# Shaping a nanobody against a Post-SET domain-containing protein

The target, a Post-SET domain-containing protein from Actinomycetota (possibly just one domain of it): MEAGQDWERKAFACECSDPSCRELVEITPDEHDFVRRVPNRRVVRVGHADYENERVLMEEPGRFQVVERF

The starting nanobody: QVQLQESGGGLVQAGGSLRLSCAASGRTDLILAMGWFRQAPGKEREFVATIRWIGGSTYYTDSVKGRFTISRDNAKNTVYLQMNSLKPDDTAVYYCAAIVEYTNNYDSESEYNYWGQGTQVTVSS

The two are predicted to dock like this:
């Protein structure tokens, strides 16, 4: 039985600017790589964006935000 | 800039199925969502479906829910629209579109930054 999927999620560290953050974000490795192709983009837990230094590009409610640093 | 190329349109009998594809090229690293709109003769272009490129959430207009499925293959920079149980009212030119800047209005065509040329779908009775 084949179980190949492009949305299989893994846990990644939240990439917010809080050095004490230990939160995790569940996304696929391909999605994480895709975000990181643009050097100043990061994946953070919802609510962890630093609005003084980042803009939120998109949000998956209850899961994560993609942010871009100024 | 992003270029979009649709394929898979054609003529099909009512009740039949078609699968549309849209391949993106250029600055595909900027894509945040891709979706489909359609325009029947004499009507305004209307939202059909969209998928967030990261996270994979999907959104559909009410008239296609349960019949159409949008999906993506990020490795190929391609979005698909599987159209089942087709009706004559689904006859239209289908356009692929992409969002490269965030918006809350995924069903508004003004939020889509790049557009394909369109592919004709004709459903005969």
């Amino acid at each position: 039985m084949e179980a190949g999927q492009d949305w299989e999620r893994k846990a990644f560290a939240c990439e917010c600017s809080d050095p004490s953050c230990r939160e995790l974000v569940e996304i696929t490795p391909d999605e994480h790589d895709f975000v990181r192709r643009v050097p100043n983009r990061r994946v953070v837990r919802v609510g962890h964006a630093d609005y003084e230094n980042e803009r939120v590009l998109m949000e998956e409610p209850g899961r994560f935000q993609v942010v871009e640093r100024f | 800039q992003v270029q979009l190329q649709e394929s898979g349109g054609g003529l099909v009998q009512a009740g039949g199925s078609l699968r549309l594809s849209c391949a993106a090229s250029g600055r595909t690293d900027l894509i945040l969502a891709m979706g489909w709109f359609r325009q029947a003769p004499g009507k305004e272009r209307e939202f059909v479906a969209t998928i967030r490129w990261i996270g994979g959430s999907t959104y559909y207009t009410d008239s296609v829910k349960g019949r159409f499925t949008i999906s993506r293959d990020n490795a190929k920079n391609t979005v698909y629209l599987q159209m089942n149980s087709l009706k004559p009212d689904d006859t239209a030119v289908y356009y692929c579109a992409a969002i490269v800047e965030y918006t809350n209005n995924y069903d508004s065509e003004s939020e889509y930054n790049y557009w394909g040329q369109g592919t004709q779908v004709t459903v005969s009775s």

The site combines a helical stretch of the target, including Glu31, Phe34, Val35 and Arg37, with strand residues such as Arg41, Val56 through Glu60, Arg63, Phe64 and Val66. Numbering runs sequentially along each chain, without an antibody scheme. All structures and outcomes here are model predictions, untested by experiment.

Each variant is built on and compared with the working design, the best so far, which changes only when an edit is kept.

## CDR1 beside the helix

Binder Asp29 rests against target Val38 and hydrogen-bonds through its backbone to Arg41. What happens when p.Asp29Gly removes its side chain? The edit is expected to hurt, and the model no longer places the nanobody with confidence. Glycine may give up useful contact while loosening the loop.

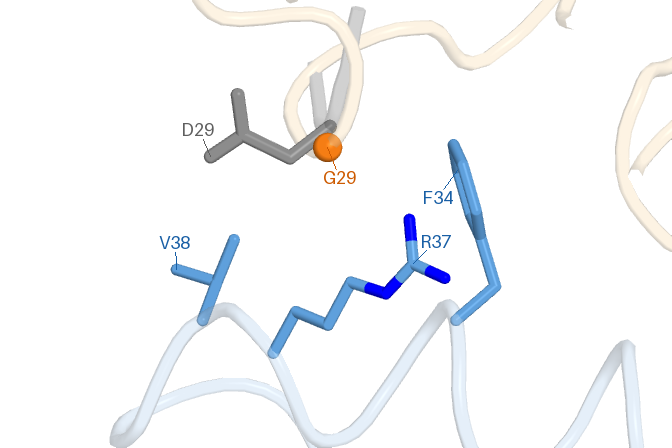
The p.Asp29Gly edit near target Phe34, Arg37 and Val38, with the old side chain in gray, the new in orange and target residues in blue. These views use one predicted model apiece and draw its polar contacts as dashes; the text follows the consensus of the predictions, so the two can differ.

Can p.Thr28Asp matter, when binder Thr28 only grazes target Phe34? It is expected to help, and it enters the working design. Aspartate grazes Phe34 too, so contacts do not explain the gain. Its charge might suit the target's arginines at longer range.

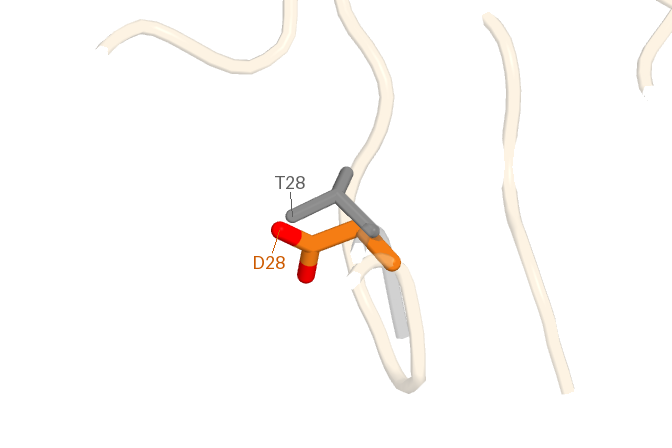
The p.Thr28Asp edit, with no target residue near enough to draw.

What if p.Asp28Asn swaps that acid, still at the edge of Phe34, for an amide? This is expected to hurt. The faint contact is unchanged, but aspartate has now outdone two neutral residues, suggesting a role for charge.

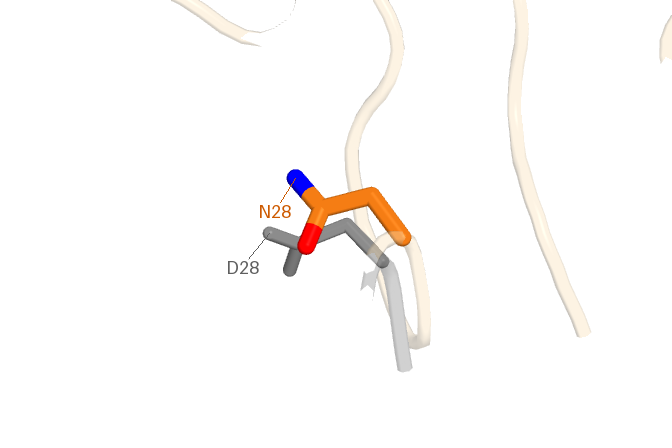
The p.Asp28Asn edit, with no target residue within drawing range.

## Across the binding loops

In CDR2, the backbone of binder Gly55 hydrogen-bonds to target Glu31 and Arg63. How does p.Gly55His fare? It is expected to hurt badly, leaving no reliable binding pose. A ring probably crowds a spot where the backbone must approach closely.

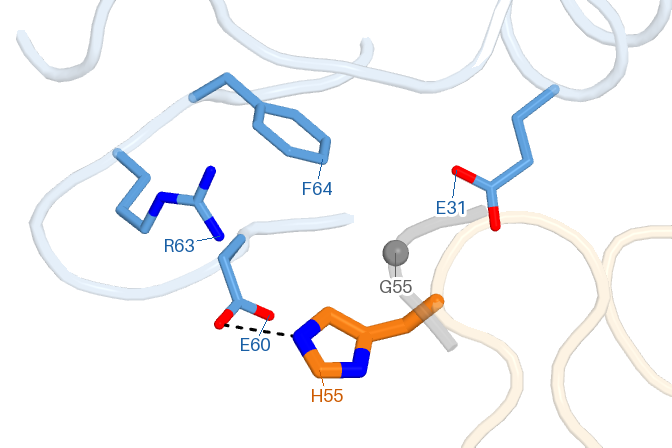
The p.Gly55His edit among target Glu31, Glu60, Arg63 and Phe64.

Binder Asp29 touches target Val38, Leu32 and Tyr102 lean on Leu57, and Ser57 hydrogen-bonds to Glu60. What comes of combining p.Asp29Glu, p.Leu32Val, p.Ser57Asn and p.Tyr102Ile? Together they are expected to hurt greatly, and the pose becomes uncertain. Shrinking both partners of Leu57 could contribute, but no single edit can be blamed.

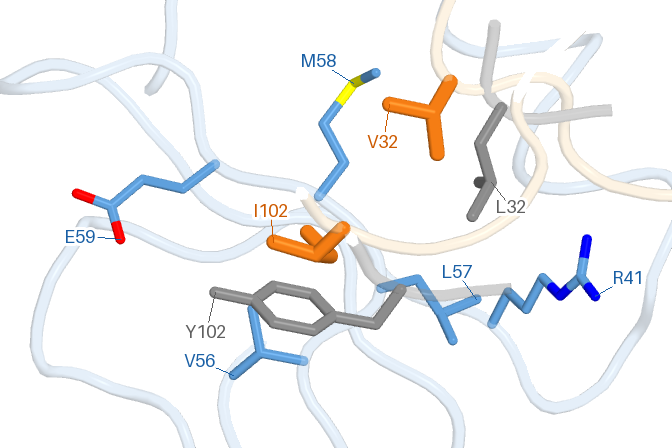
The p.Tyr102Ile and p.Leu32Val edits near target Arg41, Leu57 and Met58.

Binder Ile31 just brushes target Phe34. What does an aromatic ring do there, in p.Ile31Phe? The edit is expected to hurt severely, with no convincing placement of the nanobody. So faint a contact explains little; the larger ring may disturb CDR1's own shape.

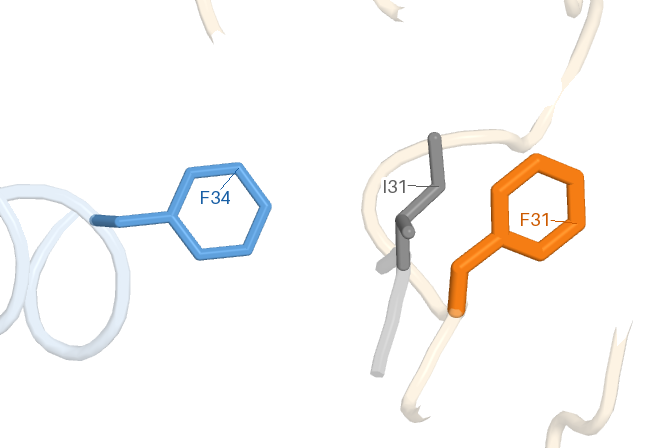
The p.Ile31Phe edit beside target Phe34.

Binder Ile54 nestles among target Phe34, Val35, Met58, Phe64 and Val66, while Gly56 skims Glu31 and Glu60. With Asp29 on Val38 and Tyr102 on Leu57, what follows from p.Asp29Asn, p.Ile54Thr, p.Gly56Ser and p.Tyr102Leu together? The set is expected to hurt a great deal and yields no dependable pose. Polar threonine in a greasy pocket is a plausible cause, though it is not tested alone.

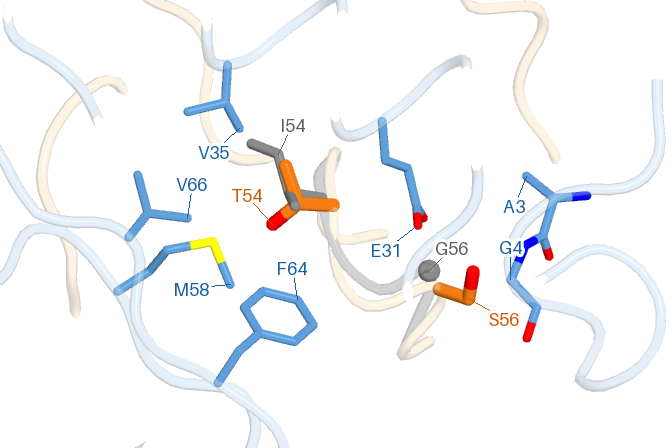
The p.Ile54Thr and p.Gly56Ser edits, overlaid on the earlier design's pose, near target Glu31, Val35, Met58, Phe64 and Val66.

How does target Leu57 take to a larger neighbor when p.Tyr102Trp replaces the CDR3 tyrosine lying against it? The change is expected to hurt. Tryptophan touches Leu57 and Met58 and forms a backbone hydrogen bond with Leu57. Binder Ile54 also reaches Glu31, and the backbone bond to target Arg41 passes from Leu30 to Asp29. The bulkier ring may shift the whole fit, so added contacts need not mean a better design.

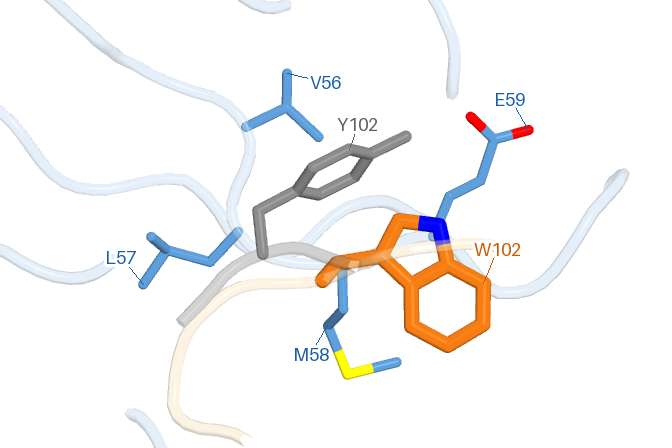
The p.Tyr102Trp edit along target Val56, Leu57, Met58 and Glu59.

And p.Asp29Asn by itself, at the binder residue that sits against target Val38? It is expected to hurt, and confidence in the pose is lost. Asparagine nearly matches aspartate in shape, so this result and the glycine one suggest that the negative charge matters, perhaps because target Arg37 is nearby.

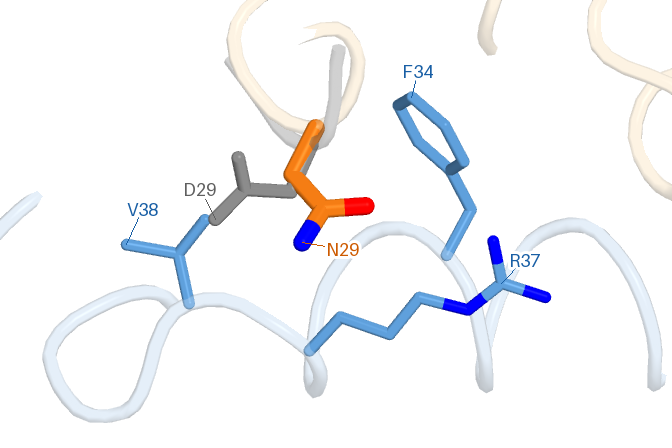
The p.Asp29Asn edit near target Phe34, Arg37 and Val38.

## CDR2, the pocket and its rim

Binder Ile54 contacts the hydrophobic pocket formed by target Phe34, Val35, Met58, Phe64 and Val66, with Glu31 at the rim. What does p.Ile54Arg do? It is expected to hurt badly, and no trustworthy pose emerges. Burying a long, charged side chain probably costs more than any pairing with Glu31 could repay.

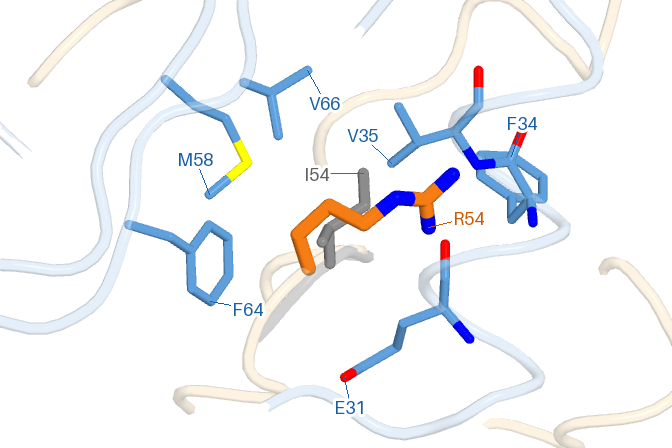
The p.Ile54Arg edit, overlaid on the earlier design's pose, among target Glu31, Phe34, Val35, Met58, Phe64 and Val66.

What about p.Ile54Met, which offers the same pocket another nonpolar residue? This too is expected to hurt greatly, again without a settled pose. The pocket seems to select for shape as well, and flexible, unbranched methionine may fit it poorly.

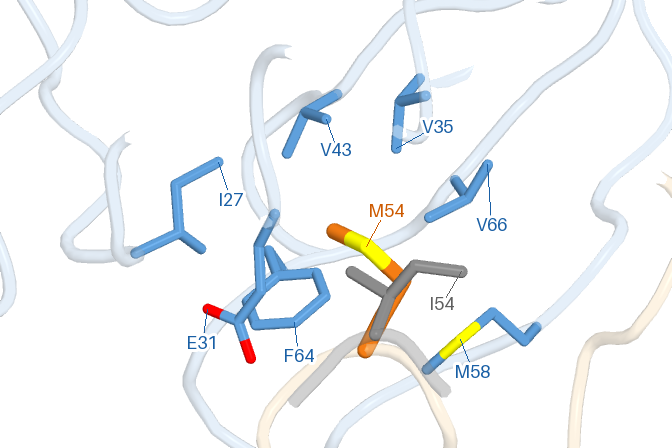
The p.Ile54Met edit among target Ile27, Val35, Met58, Phe64 and Val66.

Binder Arg52 forms a salt bridge with target Glu60 and a hydrogen bond to the backbone of Glu59. Where does p.Arg52Asn leave the design? It is expected to help greatly and is kept. Asparagine retains the Glu59 bond, hydrogen-bonds to Glu60 and packs against Met58 and Glu60. The backbones of binder Gly56 and Ser57 now bond to Glu60 as well. The shorter side chain probably lets the loop close around the glutamate, trading a salt bridge for a hydrogen-bond network.

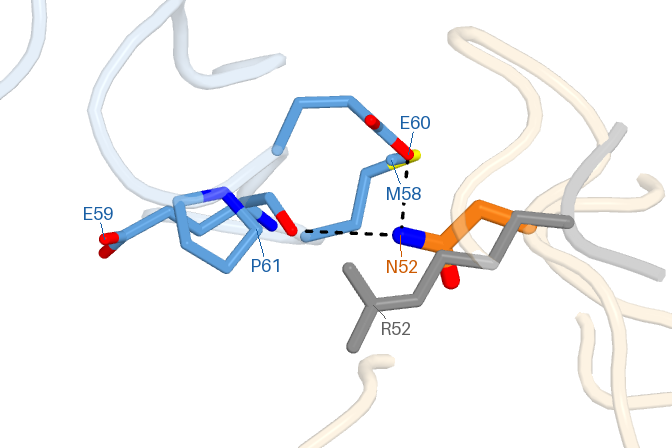
The p.Arg52Asn edit beside target Met58, Glu59, Glu60 and Pro61.

## The flanks and the center

Binder Asp28 grazes target Phe34, Leu30 bonds through its backbone to Arg41, and Asn105 and Asp107 make no lasting target contact. What is the joint effect of p.Asp28Thr, p.Leu30Phe, p.Asn105Asp and p.Asp107Tyr? They are expected to help, and all four join the working design, restoring the original Thr28. Phe30 keeps the Arg41 bond and adds packing on Val38, while binder Asp29 gains a salt bridge with Arg37 and Ile54 reaches Ile27. Thr28 remains peripheral, and positions 105 and 107 stay clear of the target. Phe30 is a tempting explanation, but the credit belongs to the group.

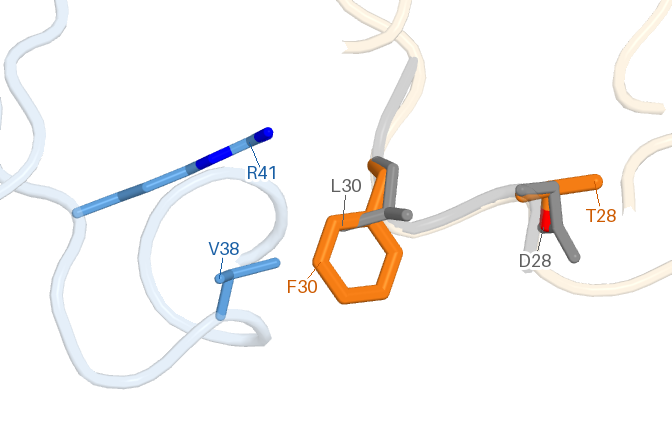
The p.Leu30Phe and p.Asp28Thr edits, with target Val38 and Arg41.

Binder Leu32 now lies against target Leu57 and Met58. How does a small polar residue do there, in p.Leu32Ser? The edit is expected to hurt severely. Serine keeps only the Met58 contact, and in the binder Asp29 loses its Arg37 salt bridge and Phe30 leaves Val38. Tyr102 picks up Val56 and Met58, and Asp29 gains a backbone bond to Arg41, evidently without compensating. Leucine probably both covers the hydrophobic strand and props CDR1 in place.

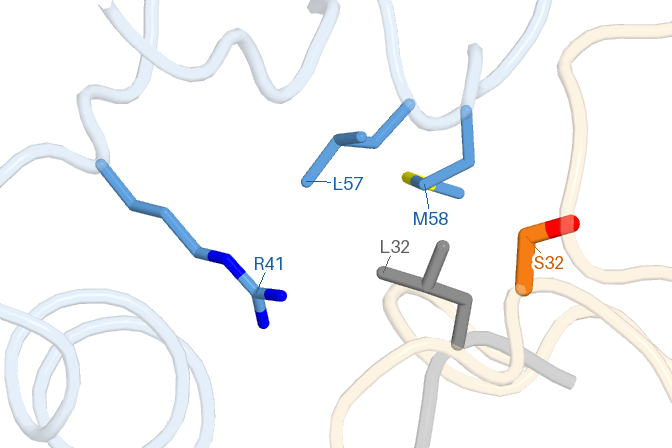
The p.Leu32Ser edit near target Arg41, Leu57 and Met58.

Binder Ile54 currently touches target Ile27, Phe34, Val35, Met58 and Phe64. Does moving its branch point with p.Ile54Leu make a difference? It is expected to hurt, though less drastically than methionine or arginine did. Leucine holds most of these contacts but exchanges Ile27 for Glu31, suggesting that it sits nearer the polar rim.

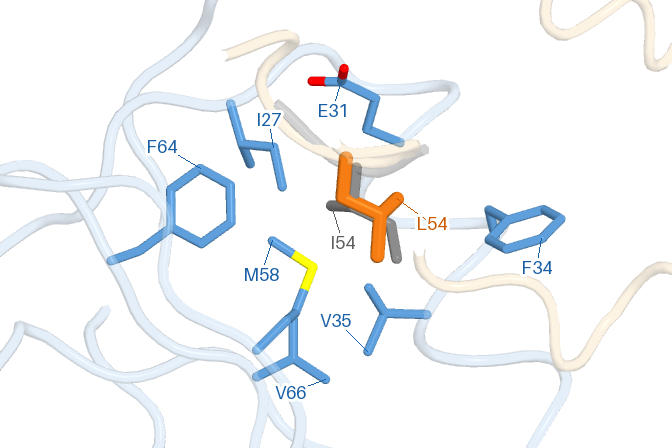
The p.Ile54Leu edit among target Ile27, Glu31, Phe34, Val35, Met58 and Phe64.

Binder Gly55 still bonds through its backbone to target Glu31 and Arg63. What does p.Gly55Tyr bring? It is expected to hurt badly, and the model cannot settle on a pose. As with histidine, the ring may lack room, or the turn may need backbone angles that favor glycine.

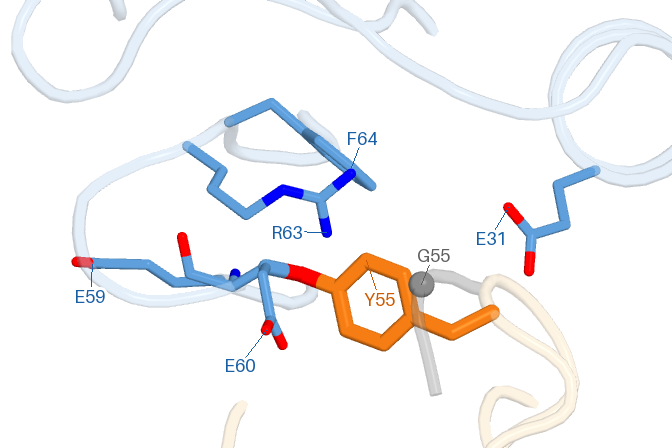
The p.Gly55Tyr edit near target Glu31, Glu60, Arg63 and Phe64.

Binder Phe30 contacts target Val38 and Arg41, Glu101 skims Leu57, Tyr102 leans on it, and Thr103 hydrogen-bonds to its backbone while touching Met58. What do p.Phe30Ser, p.Glu101Asp, p.Tyr102Phe and p.Thr103Leu do together? They are expected to make little difference, so the working design stands. Ser30 keeps the Arg41 bond but loses Val38, Asp101 still skims Leu57, and Phe102 spans Val56 and Leu57. Leu103 gives up the side-chain hydrogen bond but retains the backbone pairing and Met58 contact, while binder Ile54 loses Ile27. The surviving backbone bonds may explain the tolerance, or gains and losses may cancel.

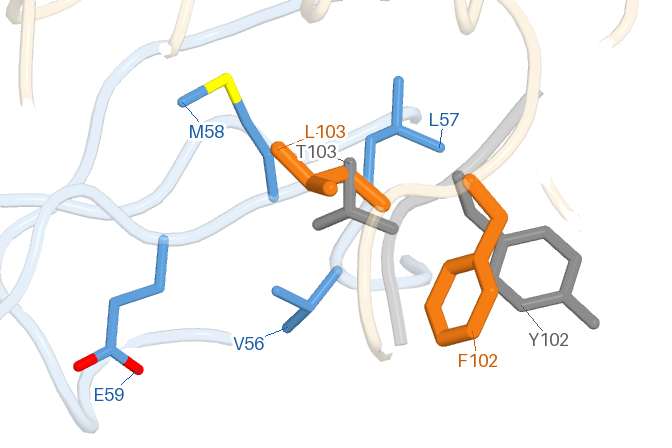
The p.Thr103Leu and p.Tyr102Phe edits along target Val56, Leu57, Met58 and Glu59.

Binder Asp29 pairs with target Arg37, Ile54 fills the pocket, Gly55 bonds to Glu31 and Arg63, and Tyr102 rests on Leu57. How do p.Asp29Arg, p.Ile54Leu, p.Gly55Ala and p.Tyr102Phe fare as a set? They are expected to hurt greatly, leaving the pose unresolved. Leu54 is already unfavorable alone; Arg29 may also repel target Arg37, and Ala55 may strain the turn, but their shares cannot be separated.

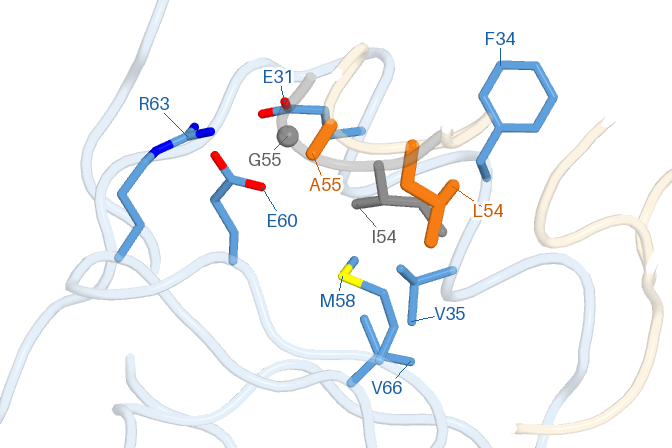
The p.Ile54Leu and p.Gly55Ala edits near target Glu31, Phe34, Val35, Met58 and Arg63.

## What the target favors

The best design carries p.Leu30Phe, p.Arg52Asn, p.Asn105Asp and p.Asp107Tyr. It is predicted to be far better than the start, with a confidently modelled interface.

Its sequence: QVQLQESGGGLVQAGGSLRLSCAASGRTDFILAMGWFRQAPGKEREFVATINWIGGSTYYTDSVKGRFTISRDNAKNTVYLQMNSLKPDDTAVYYCAAIVEYTNDYYSESEYNYWGQGTQVTVSS

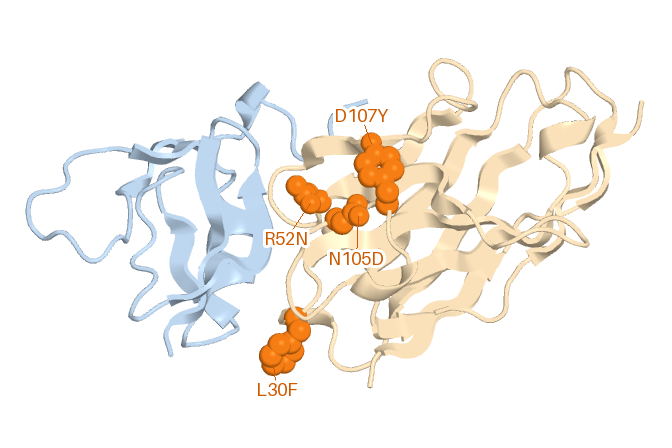
The final complex, with the target in pale blue, the binder in pale orange and side chains that differ from the start as orange spheres.

The predictions favor an interface centered on CDR2. Binder position 54 calls for isoleucine in the hydrophobic pocket, and position 55 for glycine against target Glu31 and Arg63. A short amide at 52 lets Asn52, Gly56 and Ser57 surround target Glu60. Binder Trp53 on Phe34 and the framework Arg72 salt bridge to Glu31 are present in both the starting and final designs, though neither is varied.

On the flanks, the models prefer an acidic Asp29 facing target Arg37 and a hydrophobic Leu32 over Leu57 and Met58. Backbone bonds from binder 30 and 100 to Arg41, and from 103 to Leu57, complete the fit. Side chains at 30 and 103 appear more forgiving, as does phenylalanine for tyrosine at 102, although that evidence comes from a combined variant.

The predictions argue against rings at binder 31 or 55, tryptophan at 102, a small polar residue at 32, loss of the acid at 29, and even close substitutes for Ile54.